Target, the DUF2249 domain-containing protein from Candidatus Thioglobus: MQEIDVRDFPPCEPLEISLKAAQALQGVERVKIIHKQIPYPLFEMLKTQGFKYTLEEKSANLFHVIISKG

Starting antibody Fv, with the heavy and light chains each numbered sequentially: VH: EVKLQESGPGLVAPSQSLSITCTVSGFSPTSYAVNWVRQPPGKGLEWLGMIIGVRVTFYNSALKSRLSISKDNSKSQVFLKMNSLQTDDTARYYCARRRYRGGKIRKFYWGQGTSVTVSS VL: DIELTQSPASLAVSLGQRATISCRASKSISFEGINYMFWYQQKPGQPPKLLIYLHNNRFSGVPDRFWGSGSGTDFTLNIHPVEEEDAATYYCQHGLGSPRTFGAGTKLEIK

Here is the predicted structure of the unmutated complex.
């Protein structure tokens, strides 16, 4: 499973990177996106575009979002 | 210590394709943003694109139709491919990596660049 | 795309004086109070070196005689006092989304 760490990006960019990573999924692939904050705007966009996701809080300022095709 | 080293063909004929490899040592699997920048002789810097993860790419909009950036994480290599070369694609090509954490850039690395001449 | 216009194209400054380099963006590069402006120094035969990030933050090892200012669309890089080693070309770059773009550069010469 591919991992992408977006904690190092300015605001705005984590959302765009996460959406592009979801849209680039092929077949049964999954991608893990590592965020420093809960990416609330991402979840609505993932739902609207038919993706599935899970959110795991690993610690303060460390969140994993695992995305797959619906 | 992270180091970036570009390697490319040197001389390419017009209308042909360019392929450049950026080899990254000290590469972290969870921190994957590599940018490509070029500089024609005596001129300024032009951002070409970037790759994060395996397939998340962003491109200079004027060059997007001719560019492809890909990555092989197992070999710590990033590839730039450009089709339909013209003489004005003559430039020094750089790969660069930065790490931005907590609102600060903590690390920033450029390769030395590789010179590409497009000439018939 | 956001176009960056640097001025002047070249600048000659006496040792010890102030150099001011301007960069104007075609659209605001501010988002939520943060200005996504970056400044680079490049000496002949070398790759660019980051000086200033997010408009007014010095990168590690950059002397405090370099500082950035500005907001929105209008930004400056200041050097005071100018030293011999500052002779270089300076580039602005924005980092608000894709594509990133550079200014055309400003060549600083020491009189």
């Amino acid at each position: 499973m591919q991992e992408i760490d977006v904690r190092d990006f300015p605001p705005c960019e984590p959302l765009e990177i996460s959406l592009k990573a979801a849209q680039a999924l092929q077949g049964v692939e999954r991608v893990k996106i590592i965020h420093k904050q809960i990416p609330y705007p991402l979840f609505e966009m993932l739902k609207t575009q038919g993706f599935k996701y899970t959110l795991e809080e690993k610690s303060a300022n460390l969140f994993h979002v695992i995305i797959s095709k619906g | 210590e992270v180091k970036l080293q570009e390697s490319g063909p040197g001389l390419v004929a017009p209308s042909q394709s360019l392929s450049i490899t950026c080899t990254v040592s000290g590469f972290s699997p969870t921190s994957y943003a590599v940018n490509w920048v070029r500089q024609p002789p005596g001129k300024g810097l032009e951002w070409l694109g970037m790759i994060i993860g395996v397939r998340v790419t962003f491109y200079n909009s004027a060059l997007k139709s001719r560019l492809s950036i890909s990555k092989d994480n197992s070999k710590s290599q990033v590839f730039l491919k450009m089709n339909s070369l013209q003489t004005d694609d003559t430039a020094r090509y750089y790969c660069a990596r930065r790490r931005y954490r907590g609102g600060k850039i903590r690390k920033f690395y450029w390769g030395q660049g590789t010179s590409v001449t497009v000439s018939s | 795309d956001i176009e960056l216009t640097q001025s002047p194209a070249s600048l000659a400054v006496s040792l010890g004086q102030r150099a001011t380099i301007s960069c104007r963006a075609s659209k605001s590069i501010s988002f939520e109070g943060i200005n996504y402006m970056f400044w680079y120094q490049q000496k002949p035969g070398q790759p660019p070196k980051l000086l200033i990030y997010l408009h007014n933050n010095r990168f590690s090892g950059v002397p405090d005689r370099f500082w950035g200012s500005g907001s929105g669309t209008d930004f400056t890089l200041n050097i005071h006092p100018v030293e011999e080693e500052d002779a270089a070309t300076y580039y602005c770059q924005h980092g608000l989304g894709s594509p990133r773009t550079f200014g055309a550069g400003t060549k600083l010469e020491i009189k």

All structures and binding outcomes here are computed predictions, and none has been measured in an experiment.

## Round 1

What does heavy T57A + heavy G102R + light Y36F do to the starting design?

The combination is predicted to be harmless but no help, so the start remains the working design. Heavy A57 lacks the backbone hydrogen bond that threonine makes to target K20, and light F36 keeps target P10 but loses P11. Heavy R102 only grazes target D8. Some heavy-chain packing also goes, but new polar bonds from light S98 and light R100 to target E16 may offset the losses.

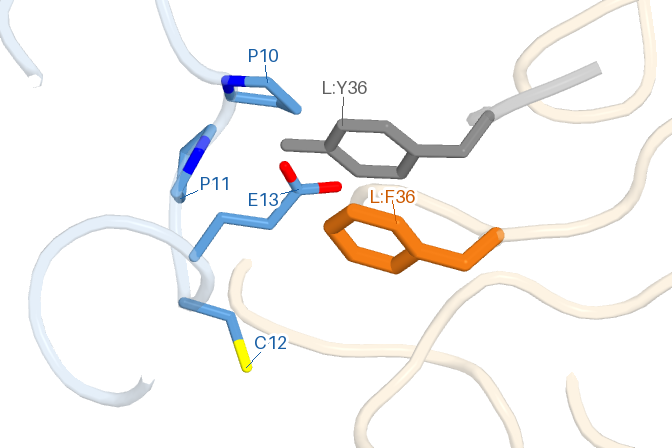
Light Y36F beside target P10, P11, C12 and E13, with the old side chain gray, the new one orange and target residues blue. Throughout, dashed lines are the polar contacts of just the one model drawn; the text counts only contacts that most of the models share.

## Round 2

How does heavy Y32H + heavy F58R fare?

This variant is expected to be a much weaker binder and is dropped. Heavy F58 lies against target helix residues E16, I17 and K20, whereas heavy Y32 only brushes target E3. Losing the phenyl ring is the likelier cause, but the variant has no reliable modelled placement to show this.

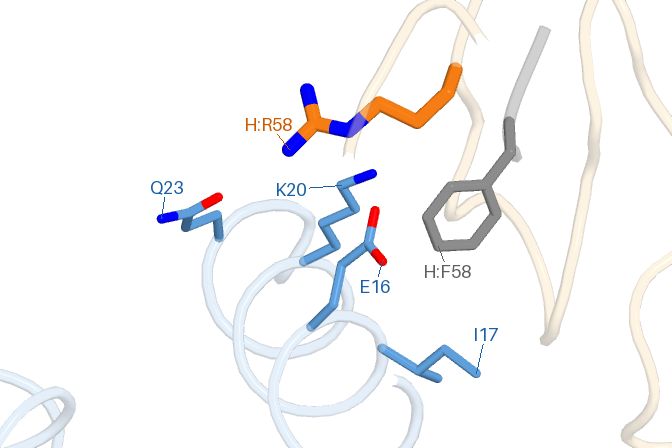
Heavy F58R with target E16, I17, K20 and Q23.

## Round 3

What follows from heavy P29L + heavy G102S + light F31L?

Predicted binding hardly changes, and the working design stays. Neither new heavy residue holds a contact with the target. Light position 31 trades a ring against target C12 for a leucine against neighboring P11, which suggests some freedom of shape there.

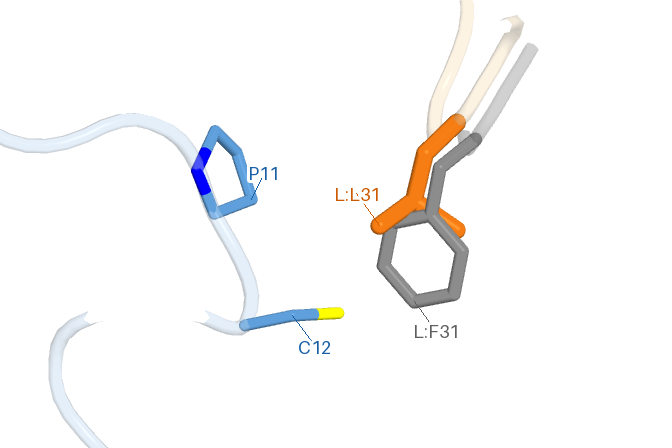
Light F31L with target P11 and C12.

## Round 4

What is the effect of heavy A33R + light R100S?

The pair is predicted to be harmful and is set aside. Heavy A33 touches target F9, and light R100 forms a salt bridge with target E13. Arginine may sit poorly against that ring, and serine cannot supply the bridging charge. Either could matter, but how the variant docks is uncertain.

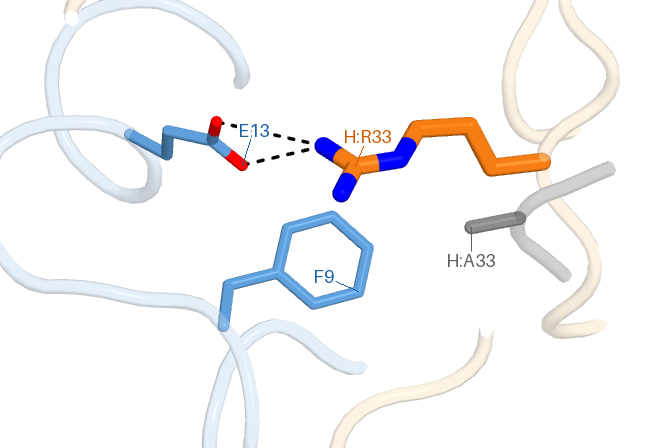
Heavy A33R near target F9 and E13.

## Round 5

How does heavy S31G + heavy R55G compare with the working design?

It is expected to be a weaker binder, so neither substitution is kept. Heavy S31 has no lasting target contact, while heavy R55 pairs with the carboxylate of target E29. The missing charge or the added flexibility of glycine could be responsible, though no dependable structure emerges for the variant.

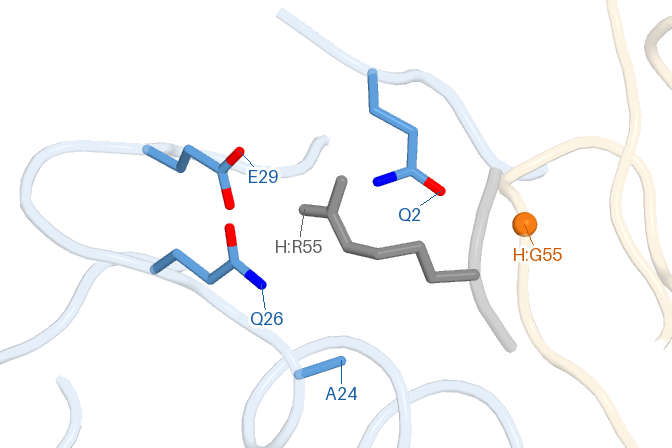
Heavy R55G, with the variant laid onto the earlier design's pose, near target Q2, A24, Q26 and E29.

## Round 6

What happens with heavy F58Y + heavy Y100F?

These swaps are predicted to be harmless, with no gain to carry forward. Heavy Y58 covers target E16, I17 and K20 as phenylalanine does, suggesting that the ring is what counts. Heavy F100 keeps target D8 but loses P10, while light G97 gains a backbone hydrogen bond to target E13.

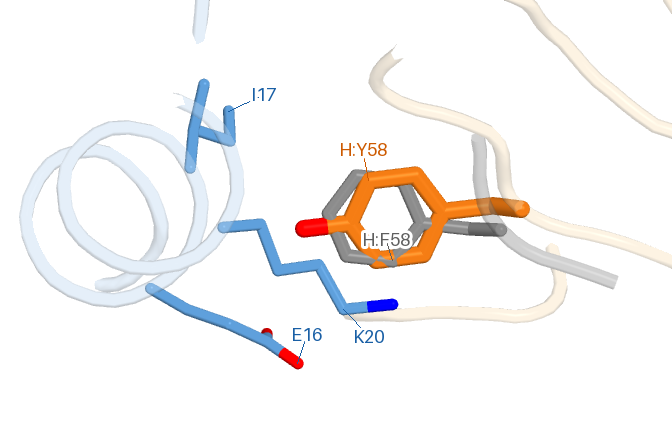
Heavy F58Y with target E16, I17 and K20.

## Round 7

What comes of heavy V54K + heavy Y100M + heavy G102R?

The result is expected to be a much stronger binder and becomes the working design. Heavy K54 retains valine's packing and backbone hydrogen bond with target Q2, and its long, positive side chain adds a salt bridge to target E29. Heavy M100 stays against target D8 but leaves P10. Heavy R102 makes a backbone hydrogen bond to target D8, where glycine only skimmed target K36. The new bonds to acidic residues plausibly help, although no substitution can be credited alone.

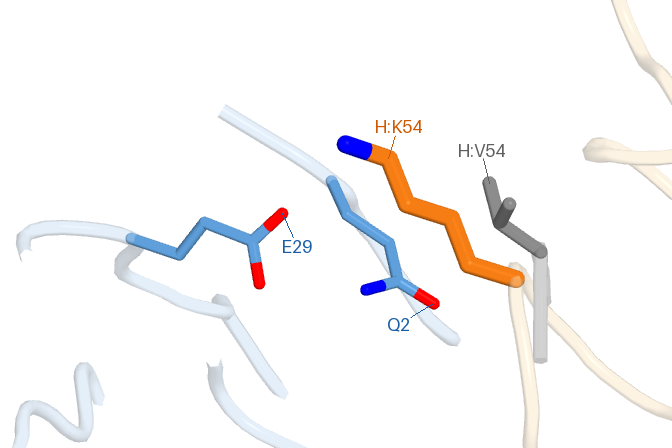
Heavy V54K with target Q2 and E29.

## Round 8

Where does heavy R102N + light F31N leave the design?

It is expected to bind about equally well, and the working design stands. Heavy N102 preserves the backbone hydrogen bond to target D8, so arginine's charge appears dispensable. Light N31 rests on target P11, as light F31 now does in the working design.

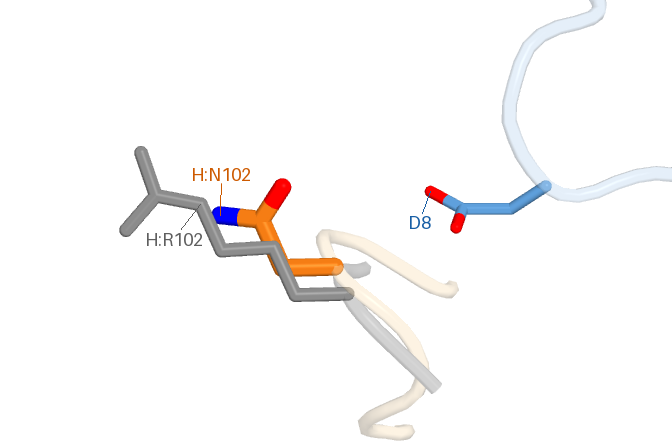
Heavy R102N beside target D8.

## Round 9

How does heavy F58G + light L96Y + light G97D turn out?

The set is predicted to be very harmful and is discarded. With no side chain, heavy G58 gives up target E16, I17 and K20, and heavy I52 shifts from target I17 to I4. Light Y96 still meets target P11, and light D97 remains at the fringe of target P10 and E13. The uncovered helix is the likeliest cause, though an aspartate near target E13 could also bring repulsion.

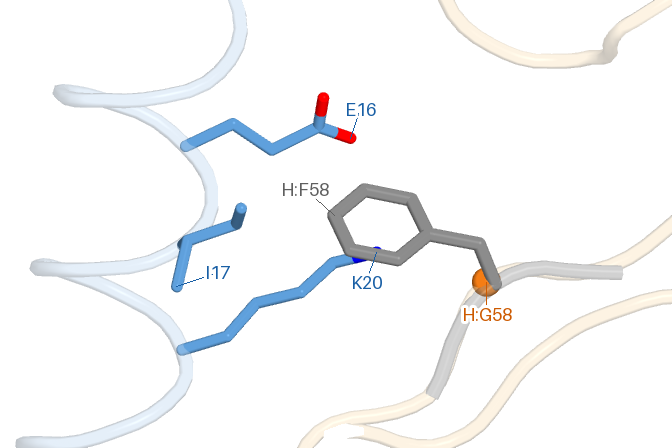
Heavy F58G with target E16, I17 and K20.

## Round 10

What does light F31W + light L96Y do?

This pair is predicted to be helpful and joins the working design. Light W31 keeps target P11 under a larger ring, and light Y96 reaches both target P10 and P11, where leucine reached only P11. Aromatic faces stack well on proline, which may explain the joint gain. It also suggests that light L96Y is not the main problem in round 9.

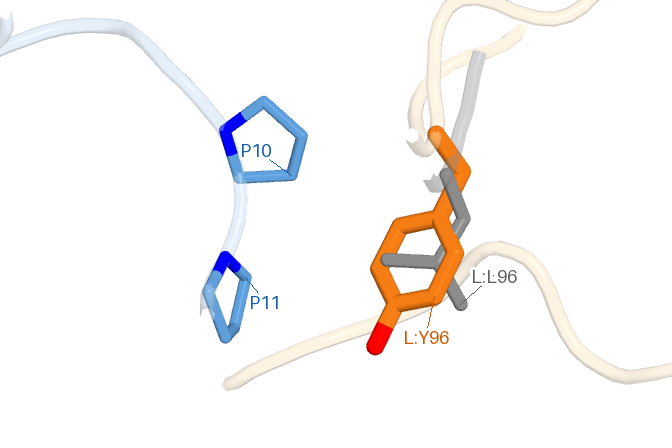
Light L96Y with target P10 and P11.

## Round 11

What should be expected of heavy R55Y + light Y36F?

A much weaker binder is expected, and the pair is not adopted. Heavy R55 hydrogen-bonds to the backbone of target A24, lies along Q26 and forms a salt bridge with E29. Tyrosine only rests against target A24, and heavy K54 loses its own bridge to target E29. Light position 36 touches target P10 with either ring, so the broken polar network is the more probable cause.

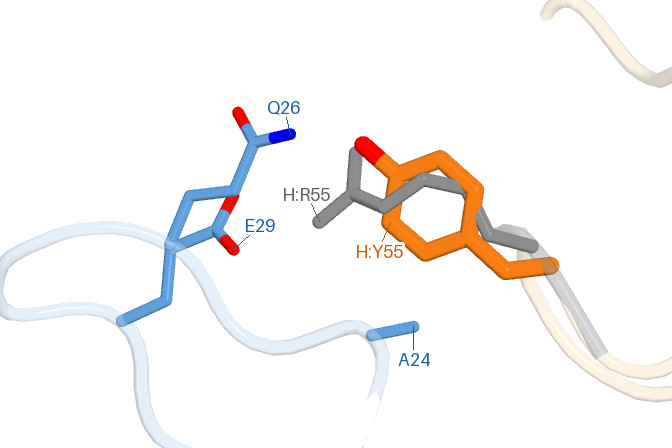
Heavy R55Y with target A24, Q26 and E29.

## Round 12

How does the design respond to heavy A33I + heavy G103N?

It is expected to be a stronger binder, and both substitutions are carried forward. Heavy A33 no longer has a consistent target contact, and the larger isoleucine reaches target F9. Heavy N103 loses glycine's backbone hydrogen bond to target D8. Meanwhile, heavy M100 moves from target D8 onto I4 and D5, and heavy R101 settles against target D5. Better hydrophobic filling and the rearranged loop may both contribute.

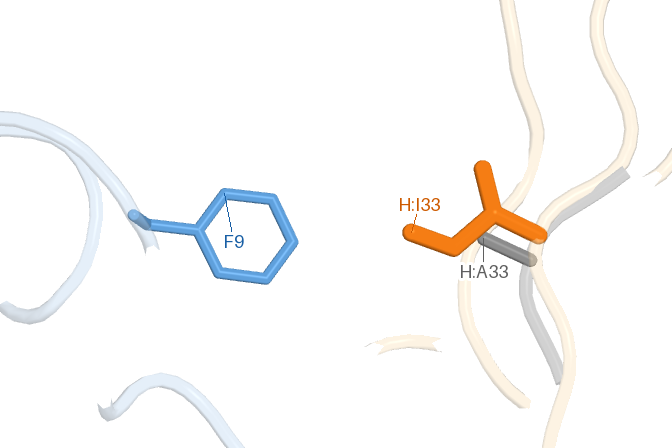
Heavy A33I beside target F9.

## Round 13

What results from heavy I52M + heavy V56I + light Y96W?

Together they are predicted to be harmful, leaving the working design unchanged. Their own contacts do not explain why: heavy M52 keeps target F9 and I17, light W96 keeps target P10 and P11, and heavy I56 exchanges target I17 for I4. The cost may be indirect, since heavy M100 comes off target I4 and D5, and heavy R101 loses its packing against target D5.

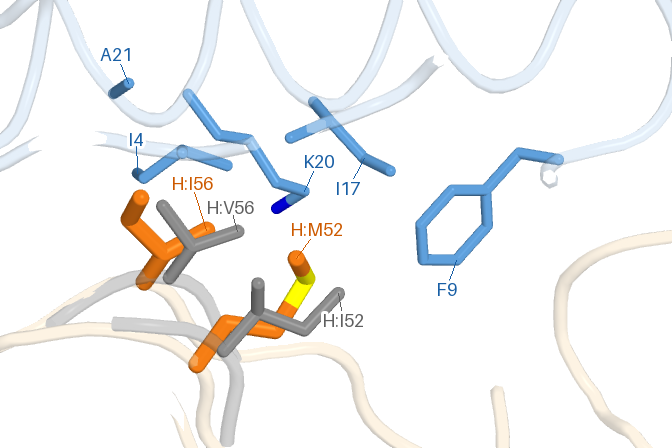
Heavy V56I + heavy I52M with target I4, F9, I17, K20 and A21.

## Round 14

How does heavy M100Y + light R100N fare?

This variant is expected to be a far weaker binder and is dropped. Heavy Y100 sits on target D8 in place of methionine's contacts with I4 and D5. The short, neutral light N100 loses the salt bridge to target E13. Round 4 also points to this arginine's importance, but neither round changes it alone.

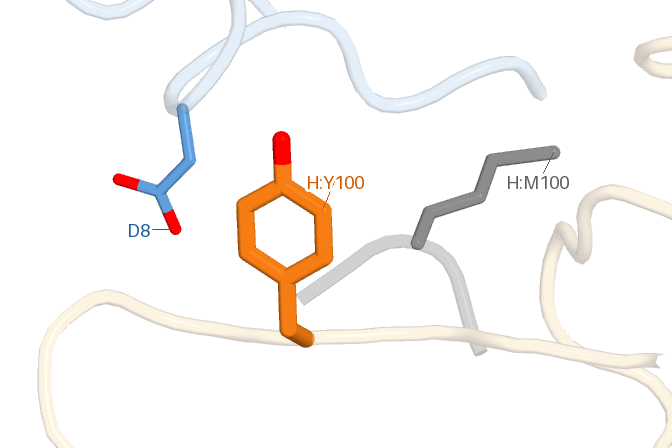
Heavy M100Y near target D8, with the old binder laid onto the new pose.

## Round 15

What is the effect of heavy S31H + heavy F58A?

The pair is predicted to be harmful and is not kept. Heavy position 31 has no stable target contact either way. Heavy A58 only brushes target K20, where the ring covered E16, I17 and K20, and the packing that heavy M100 and heavy R101 gain in round 12 disappears. Alanine seems too small to cover the helix.

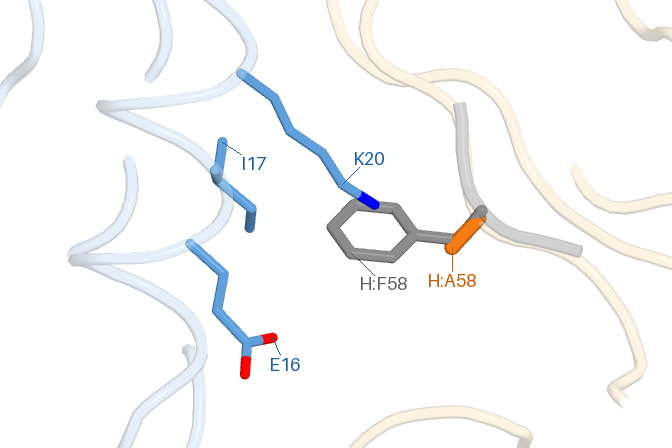
Heavy F58A with target E16, I17 and K20.

## What the predictions favor

The best design overall is the working design from round 12: VH: EVKLQESGPGLVAPSQSLSITCTVSGFSPTSYIVNWVRQPPGKGLEWLGMIIGKRVTFYNSALKSRLSISKDNSKSQVFLKMNSLQTDDTARYYCARRRMRRNKIRKFYWGQGTSVTVSS VL: DIELTQSPASLAVSLGQRATISCRASKSISWEGINYMFWYQQKPGQPPKLLIYLHNNRFSGVPDRFWGSGSGTDFTLNIHPVEEEDAATYYCQHGYGSPRTFGAGTKLEIK

It carries heavy A33I + V54K + Y100M + G102R + G103N and light F31W + L96Y. Its interface is modelled with confidence, and it is expected to be a much stronger binder than the start.

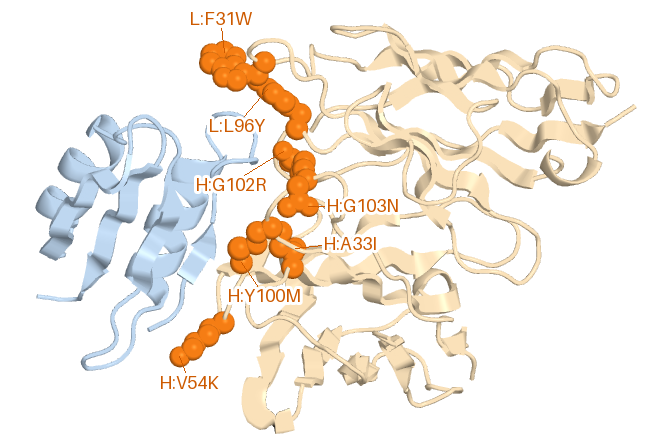
The final complex, with the target pale blue, the binder pale orange and side chains that differ from the start as orange spheres.

The predictions favor an aromatic ring, phenylalanine or tyrosine, at heavy 58 across target E16, I17 and K20. Nearby, branched hydrophobic residues at heavy 33, 52 and 56 cover target F9, I17 and A21, and flexible heavy M100 reaches target I4 and D5. Aromatics at light 31, 36 and 96 suit target P10 and P11, though light 31 also tolerates smaller residues.

Around this packing, the predictions favor positive side chains facing the target's acids: heavy K54 and R55 at target E29, heavy R101 at target D5 and D8, and light R100 at target E13. Heavy 102 offers a backbone hydrogen bond that either arginine or asparagine can support.

Because every round combines substitutions, the cautions are inferences. The predictions argue against removing the ring at heavy 58, neutralizing heavy R55 or light R100, and reshaping heavy 52, heavy 56 and light 96 together where they already fit.